# Fitting an antibody to a molybdopterin synthase sulfur carrier subunit

The most distinctive residue of this site was a phenylalanine on a β-strand, its ring met by several antibody loops at once. It belonged to the target, the sulfur carrier subunit of molybdopterin synthase from a Planctomycetaceae bacterium. Every structure and binding effect here was a model's prediction, plausible perhaps, but never measured.

Target sequence: MFVTIEYFGVPRQKTGVSSDSLSFANSPTSLFDVLTEIAERHTAFGEQCLTGDELSRETIINLNGDQFVRSLDTQVVNGDHILILSTDAGG

Starting antibody Fv: VH: EVQLVESGGGLVQPGGSLRLSCAASGFDLSGYFIHWVRQAPGKGLEWVASILTNVDLTSYADSVKGRFTISADTSKNTAYLQMNSLRAEDTAVYYCARLPEGGGRYFGYFGLAYWGQGTLVTVSS VL: DIQMTQSPSSLSASVGDRVTITCRASQSIDDDLAWYQQKPGSAPSLLIYSASSLQSGVPSRFSGSRSGTDFTLTISSLQPEDFATYYCQQSYSLLPLTFGQGTKVEIK

Backbone model:
């Protein structure tokens, strides 16, 4: 299973890249598991964009350029596009 | 067809109140930011307030904090701007908008912008 | 907060002229900038997103570019319907929305 990640704002600053391609053995997998993998690849992302098992207040996720997701339990499938954005650039 | 339609503008005295409505059709408004942007006569665009009901997020420009309240009724697919303690400098055309949310190279994330027609608010003694 | 400084505030031009409008961001915003056109009595309409991508239905005489934090809207050969006010807007941070102050393009 493959998903693509695109980073904007602070998430992009903290990963140092504009995008990632991630693979997982299971399909579907949770959005939380995807974020955990991102934090393992990019420590600064995990430190700034996650608070425990939740997104920081200034970080928001859109799935497939459609709607913003409500829950990190949201299941993602092969070929999903995950957009990680800033709600506030810190001024 | 995505559409936004504003209503509720009018003439009001300083210190008065108005409630603006932004009726959305063609999409579920709860999944998108809805913005209020105003434009005073002969002036530029000024952000006023935003709501994303999906994550219980509201945000306000400093110039309106404490006086204006943005809300939504998802059963009516409509956003609202309650304007209290109105001042002459609040005189403007008020637009509601759904604006581009990023613009990714890999996702073909497109800058689709939807603006209503605007509703005029005049604050005059 | 990100500030957008747009210049010039107004310009006069003739049909056929090449027109250049600039917008400068107060910090790096990558390519996350949109350009809008607004005609009197109407809502703004999107011309360009992601700094250089033309919105569907926008004539090819419009183009956008970025150099660092400086963004440019160019109209290669001004047409009568292009007399309007133009605004830039950053989309690096979803909030607060930040617009340039606008550039009015008037007939000479």
């Amino acid at each position: 299973m493959f998903v693509t990640i695109e980073y904007f704002g602070v998430p992009r600053q903290k990963t140092g890249v504009s995008s990632d391609s991630l693979s997982f053995a299971n399909s579907p997998t949770s959005l939380f598991d995807v974020l955990t993998e991102i934090a393992e690849r990019h420590t600064a992302f995990g430190e700034q964009c996650l608070t425990g098992d939740e997104l920081s207040r200034e970080t928001i996720i859109n799935l497939n350029g459609d709607q913003f997701v409500r829950s990190l339990d949201t299941q993602v499938v092969n070929g999903d596009h995950i957009l990680i954005l800033s709600t506030d650039a810190g001024g | 067809e995505v559409q936004l339609v504003e209503s509720g503008g009018g003439l009001v005295q300083p210190g008065g109140s108005l409630r603006l409505s932004c009726a959305a059709s063609g999409f579920d408004l709860s999944g998108y930011f809805i913005h209020w942007v105003r434009q005073a006569p002969g002036k530029g665009l000024e952000w006023v307030a935003s709501i994303l009901t999906n994550v219980d997020l509201t945000s306000y420009a400093d110039s309106v904090k404490g006086r204006f309240t943005i809300s939504a009724d998802t059963s009516k697919n409509t956003a609202y701007l309650q304007m209290n303690s109105l001042r002459a400098e609040d005189t403007a055309v008020y637009y509601c908008a759904r604006l581009p949310e990023g613009g990714g190279r890999y996702f073909g994330y497109f800058g689709l912008a939807y603006w209503g027609q605007g509703t005029l608010v005049t604050v005059s003694s | 907060d990100i500030q957008m400084t747009q210049s010039p505030s107004s310009l006069s031009a003739s049909v056929g002229d090449r027109v250049t409008i600039t917008c400068r961001a107060s910090q790096s915003i990558d390519d996350d900038l949109a350009w809008y056109q607004q005609k009197p009595g109407s809502a703004p309409s999107l011309l360009i997103y992601s700094a250089s991508s033309l919105q569907s239905g926008v004539p090819s005489r419009f183009s956008g570019s970025r150099s660092g934090t400086d963004f440019t809207l160019t109209i290669s050969s001004l047409q009568p319907e292009d007399f309007a006010t133009y605004y830039c807007q950053q989309s690096y941070s979803l909030l607060p929305l930040t617009f340039g102050q606008g550039t009015k393009v008037e007939i000479k």

Numbering runs sequentially along each chain. Antibody residues are labelled heavy-chain or light-chain, and all others belong to the target. That phenylalanine was F68, and the starting design was the first running best.

## CDR-H1 and the strand faces

Heavy-chain F33I was predicted to make the antibody a less potent binder than the running best. The original CDR-H1 ring had rested against F68, whereas the mutant could not be placed on the target with confidence. Isoleucine is also hydrophobic, so the flat aromatic shape probably mattered.

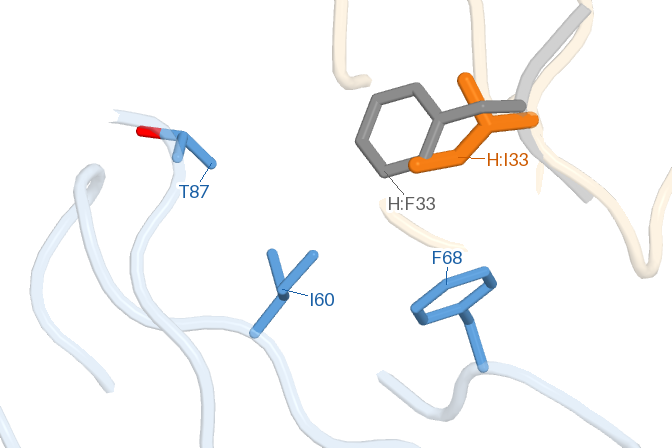
Heavy-chain F33I near I60, F68 and T87, with the old side chain gray, the new one orange and target residues blue. Throughout, dashed lines are the polar contacts of just the one model drawn; only those that persist from model to model count as bonds in the text.

Heavy-chain F107M, set against the running best, came out weaker in the prediction. This CDR-H3 phenylalanine had lain against L83. With methionine the binding arrangement was uncertain, leaving no contacts to explain the loss.

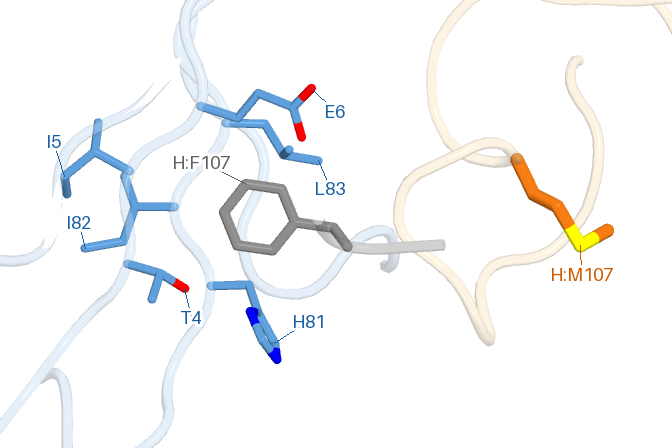
Heavy-chain F107M, overlaid on the earlier design's pose, near E6, H81 and L83.

Given heavy-chain Y32I, the mutant was expected to fall far short of the running best. The CDR-H1 tyrosine had leaned on D66 and hydrogen-bonded to its backbone. The mutant had no dependable placement, but an isoleucine side chain cannot form that bond, which may have contributed.

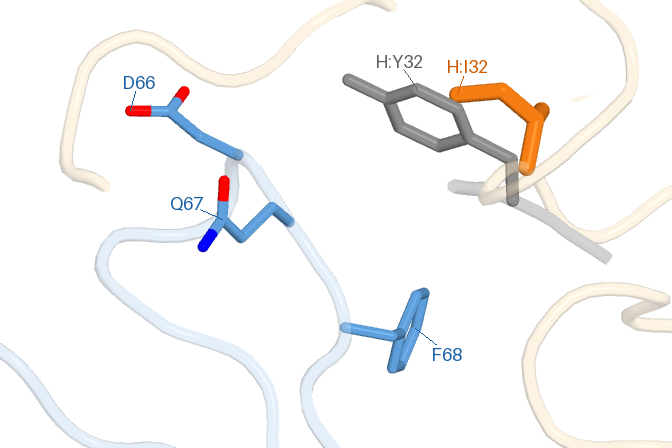
Heavy-chain Y32I beside D66, Q67 and F68.

## CDR-H3 and the surface around F68

Once heavy-chain G104L was introduced, modelled binding became neither tighter nor weaker. The glycine had only grazed E6 and F8, while leucine settled against N62, G65 and F68. Added contact brought no evident gain, and the swap was not kept.

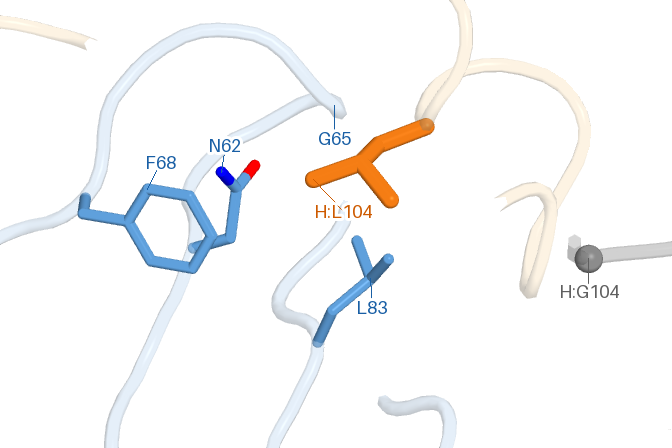
Heavy-chain G104L near N62, G65, F68 and L83, with the old binder overlaid on the new pose.

Heavy-chain G102F was predicted to render the antibody more potent, and this mutant became the running best. Glycine had scarcely reached F8 and L85, but the new ring pressed against G65, F68 and L85. Heavy-chain V55 also gained contact with V69. The ring probably covered hydrophobic surface that glycine had left poorly filled.

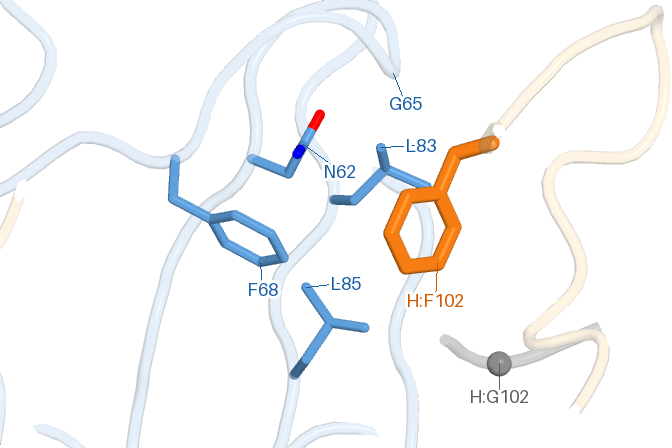
Heavy-chain G102F among N62, G65, F68, L83 and L85, with the old binder overlaid on the new pose.

Heavy-chain F102G together with light-chain L94F gave far weaker predicted binding than the running best. The first swap removed the ring just added. The second enlarged a CDR-L3 leucine that had nestled against F68, L85 and T87 while making a backbone hydrogen bond with S86. No reliable complex emerged, and the loss could not be divided between the swaps.

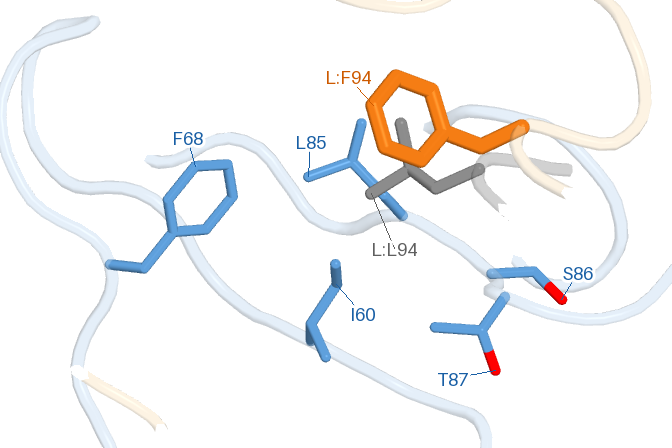
Light-chain L94F near I60, F68, L85, S86 and T87.

## The flanks of the heavy-chain loops

Given heavy-chain F110K, the mutant was expected to surpass the running best, and it was carried forward. Neither side chain at this CDR-H3 position touched the target consistently, and the contact between heavy-chain V55 and V69 disappeared. The contacts did not explain the gain, though an effect on loop shape was possible.

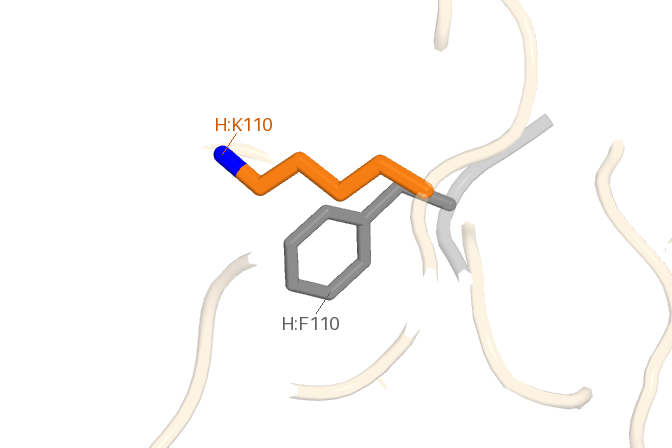
Heavy-chain F110K, with no target residue close enough to be drawn.

Once heavy-chain Y32R and L99P were introduced, the antibody became a much weaker binder in the model. The tyrosine by then only brushed D66, and arginine formed a salt bridge with it. Heavy-chain position 99 made no lasting target contact with either side chain. Proline may have distorted the base of CDR-H3, or losing tyrosine may have been costly again. Either way, a new charge pair did not guarantee improvement.

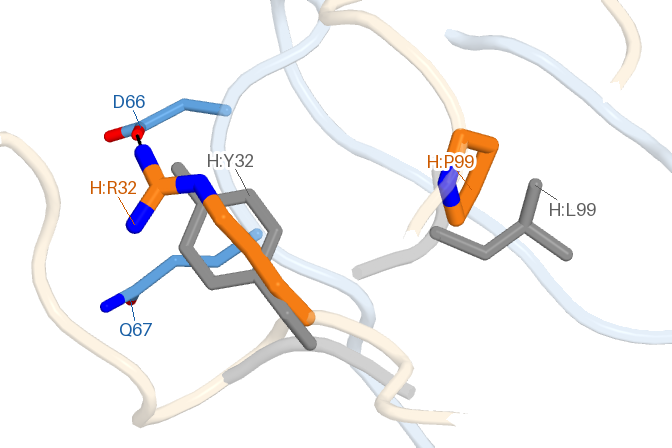
Heavy-chain Y32R and L99P, shown with D66 and Q67.

Heavy-chain G31L with Y106Q was predicted to make binding more potent, and both swaps entered the running best. Before and after, heavy-chain position 31 only skimmed D66, Q67 and F68, and position 106 only skimmed E6. Elsewhere, heavy-chain R105 gained a hydrogen bond to N64, while heavy-chain F102 lost contact with N62 and light-chain D30 stopped packing against R12. The benefit seemed indirect, and neither swap could be credited alone.

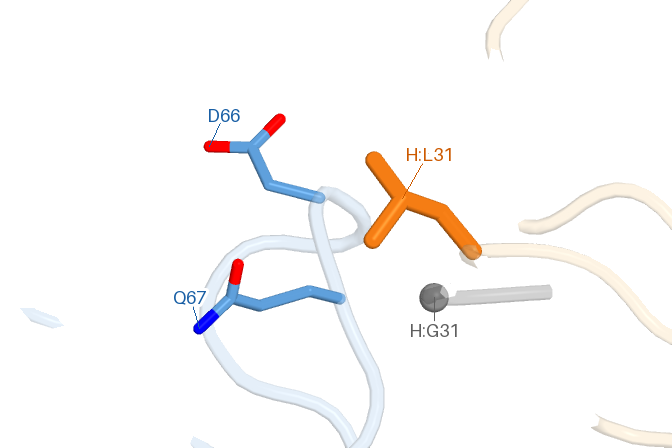
Heavy-chain G31L beside D66 and Q67.

## The hydrophobic center and its edges

Heavy-chain V55I and the running best were roughly equivalent in predicted binding. The CDR-H2 valine had rested on F68 and R70. Isoleucine kept those contacts, reached I60 and made a backbone hydrogen bond to R70. Either branched side chain apparently sufficed, and valine stayed.

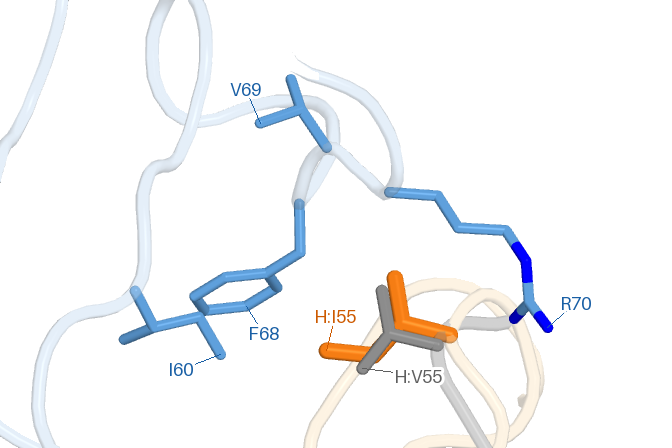
Heavy-chain V55I near I60, F68, V69 and R70.

Given heavy-chain F102G on its own, the mutant was expected to bind far less well than the running best. The ring had covered F68, L83 and L85, whereas glycine hardly touched G65. Heavy-chain R105 lost its hydrogen bond to N64 and its salt bridge with D80. Heavy-chain F107 shifted from E6 to L83, and heavy-chain V55 regained V69. The ring therefore seemed both to fill the hydrophobic patch and to position its loop. Its removal might also have accounted for the earlier loss alongside light-chain L94F.

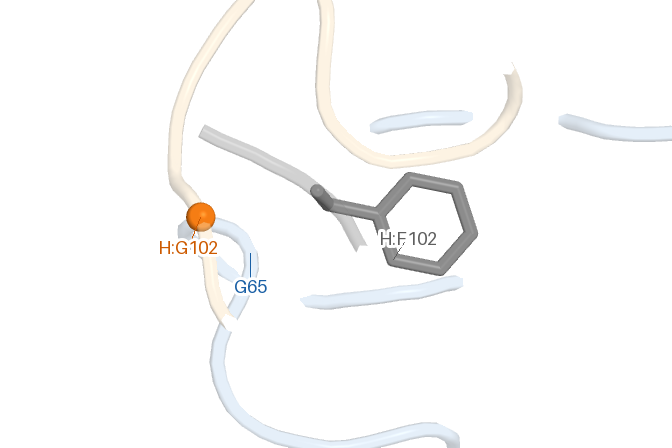
Heavy-chain F102G near G65, with the old binder overlaid on the new pose.

Once heavy-chain F33S was introduced, the antibody became a far weaker predicted binder. Small, polar serine replaced the ring that lay against F68, and the model found no convincing placement. Together with the isoleucine mutant, this suggested a need for a broad aromatic surface here.

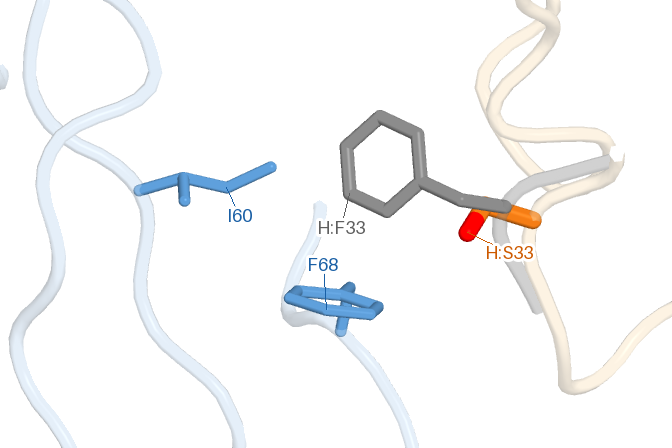
Heavy-chain F33S, overlaid on the earlier design's pose, near I60 and F68.

Heavy-chain F107G was predicted to leave potency about equal to the running best's, and it was not adopted. The ring now lay against E6, S19 and H81, and glycine retained only a glancing touch on E6 and H81. Heavy-chain F102 regained N62, while heavy-chain R105 lost its bond to N64. The ring seemed dispensable on this polar edge. Methionine had been tried in a different background, with the ring on L83, which might explain the different outcomes.

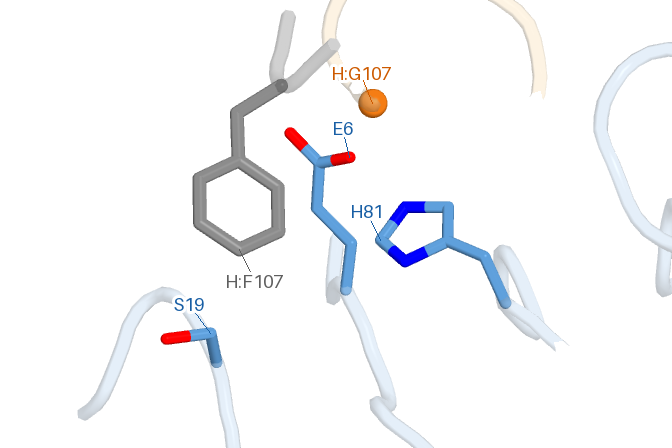
Heavy-chain F107G beside E6, S19 and H81.

## The target's arginines

Heavy-chain L57D, compared with the running best, was computed to be much weaker. The CDR-H2 leucine had lightly touched I60 and T87. Aspartate formed a salt bridge with R70, but neighboring heavy-chain D56 lost its own, and light-chain D30 resumed packing against R12. The swap apparently just exchanged R70's partner, while placing like charges side by side near hydrophobic I60.

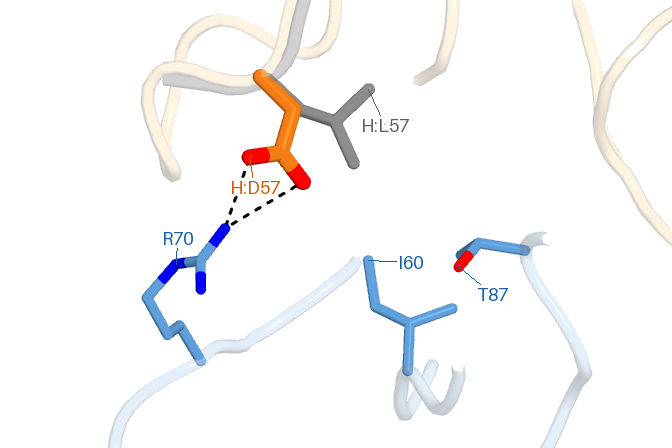
Heavy-chain L57D near I60, R70 and T87.

Given light-chain D32V, the mutant was expected to fall well short of the running best. The CDR-L1 aspartate had formed a salt bridge with R12, whereas valine made no consistent target contact. Light-chain Y92 also lost its packing on V10 and its hydrogen bonds to Q13 and the V10 backbone. Light-chain D30 packed against R12 again, evidently without compensating. The salt bridge probably helped hold this whole corner together.

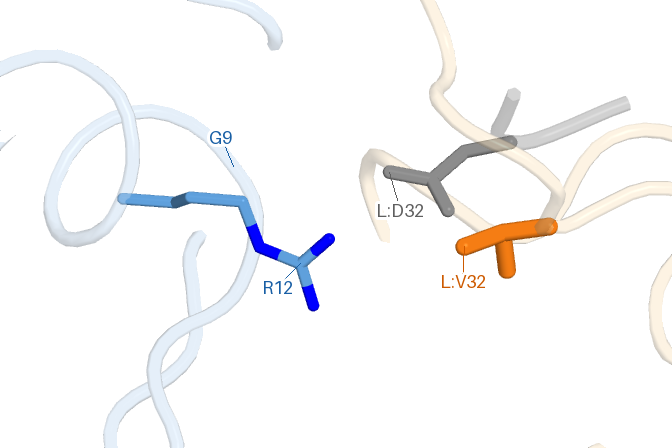
Light-chain D32V beside G9 and R12.

## The whole interface

The best design overall carried heavy-chain G31L, G102F, Y106Q and F110K, with the light chain unchanged. It was predicted to bind far better than the start, with a confidently modelled interface.

Final antibody Fv: VH: EVQLVESGGGLVQPGGSLRLSCAASGFDLSLYFIHWVRQAPGKGLEWVASILTNVDLTSYADSVKGRFTISADTSKNTAYLQMNSLRAEDTAVYYCARLPEFGGRQFGYKGLAYWGQGTLVTVSS VL: DIQMTQSPSSLSASVGDRVTITCRASQSIDDDLAWYQQKPGSAPSLLIYSASSLQSGVPSRFSGSRSGTDFTLTISSLQPEDFATYYCQQSYSLLPLTFGQGTKVEIK

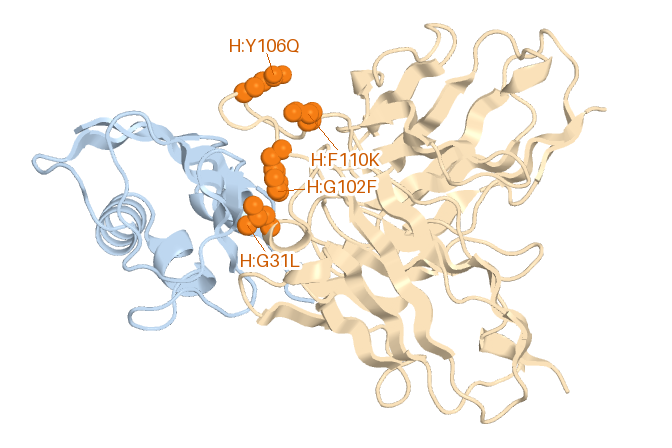
The final complex, with the target pale blue, the binder pale orange and side chains that differ from the start as orange spheres.

The predictions favored a hydrophobic center built around F68, with aromatic rings at heavy-chain positions 33 and 102, the latter also covering L83 and L85. Heavy-chain L52 and V55 and light-chain L94 completed that enclosure. Around it, they favored one acidic partner for R70, at heavy-chain position 56, and an aspartate facing R12 at light-chain position 32. Heavy-chain R105 paired with D80 and light-chain Y92 lay along G9, V10 and Q13, although neither was swapped. Tyrosine remained the safest choice at heavy-chain position 32, and lysine was preferred to phenylalanine at 110.

The predictions argued against shrinking the central rings, putting a competing acid at heavy-chain position 57 or removing the charge at light-chain position 32. Extra bulk at heavy-chain positions 55 and 104 added contacts without improving expected binding.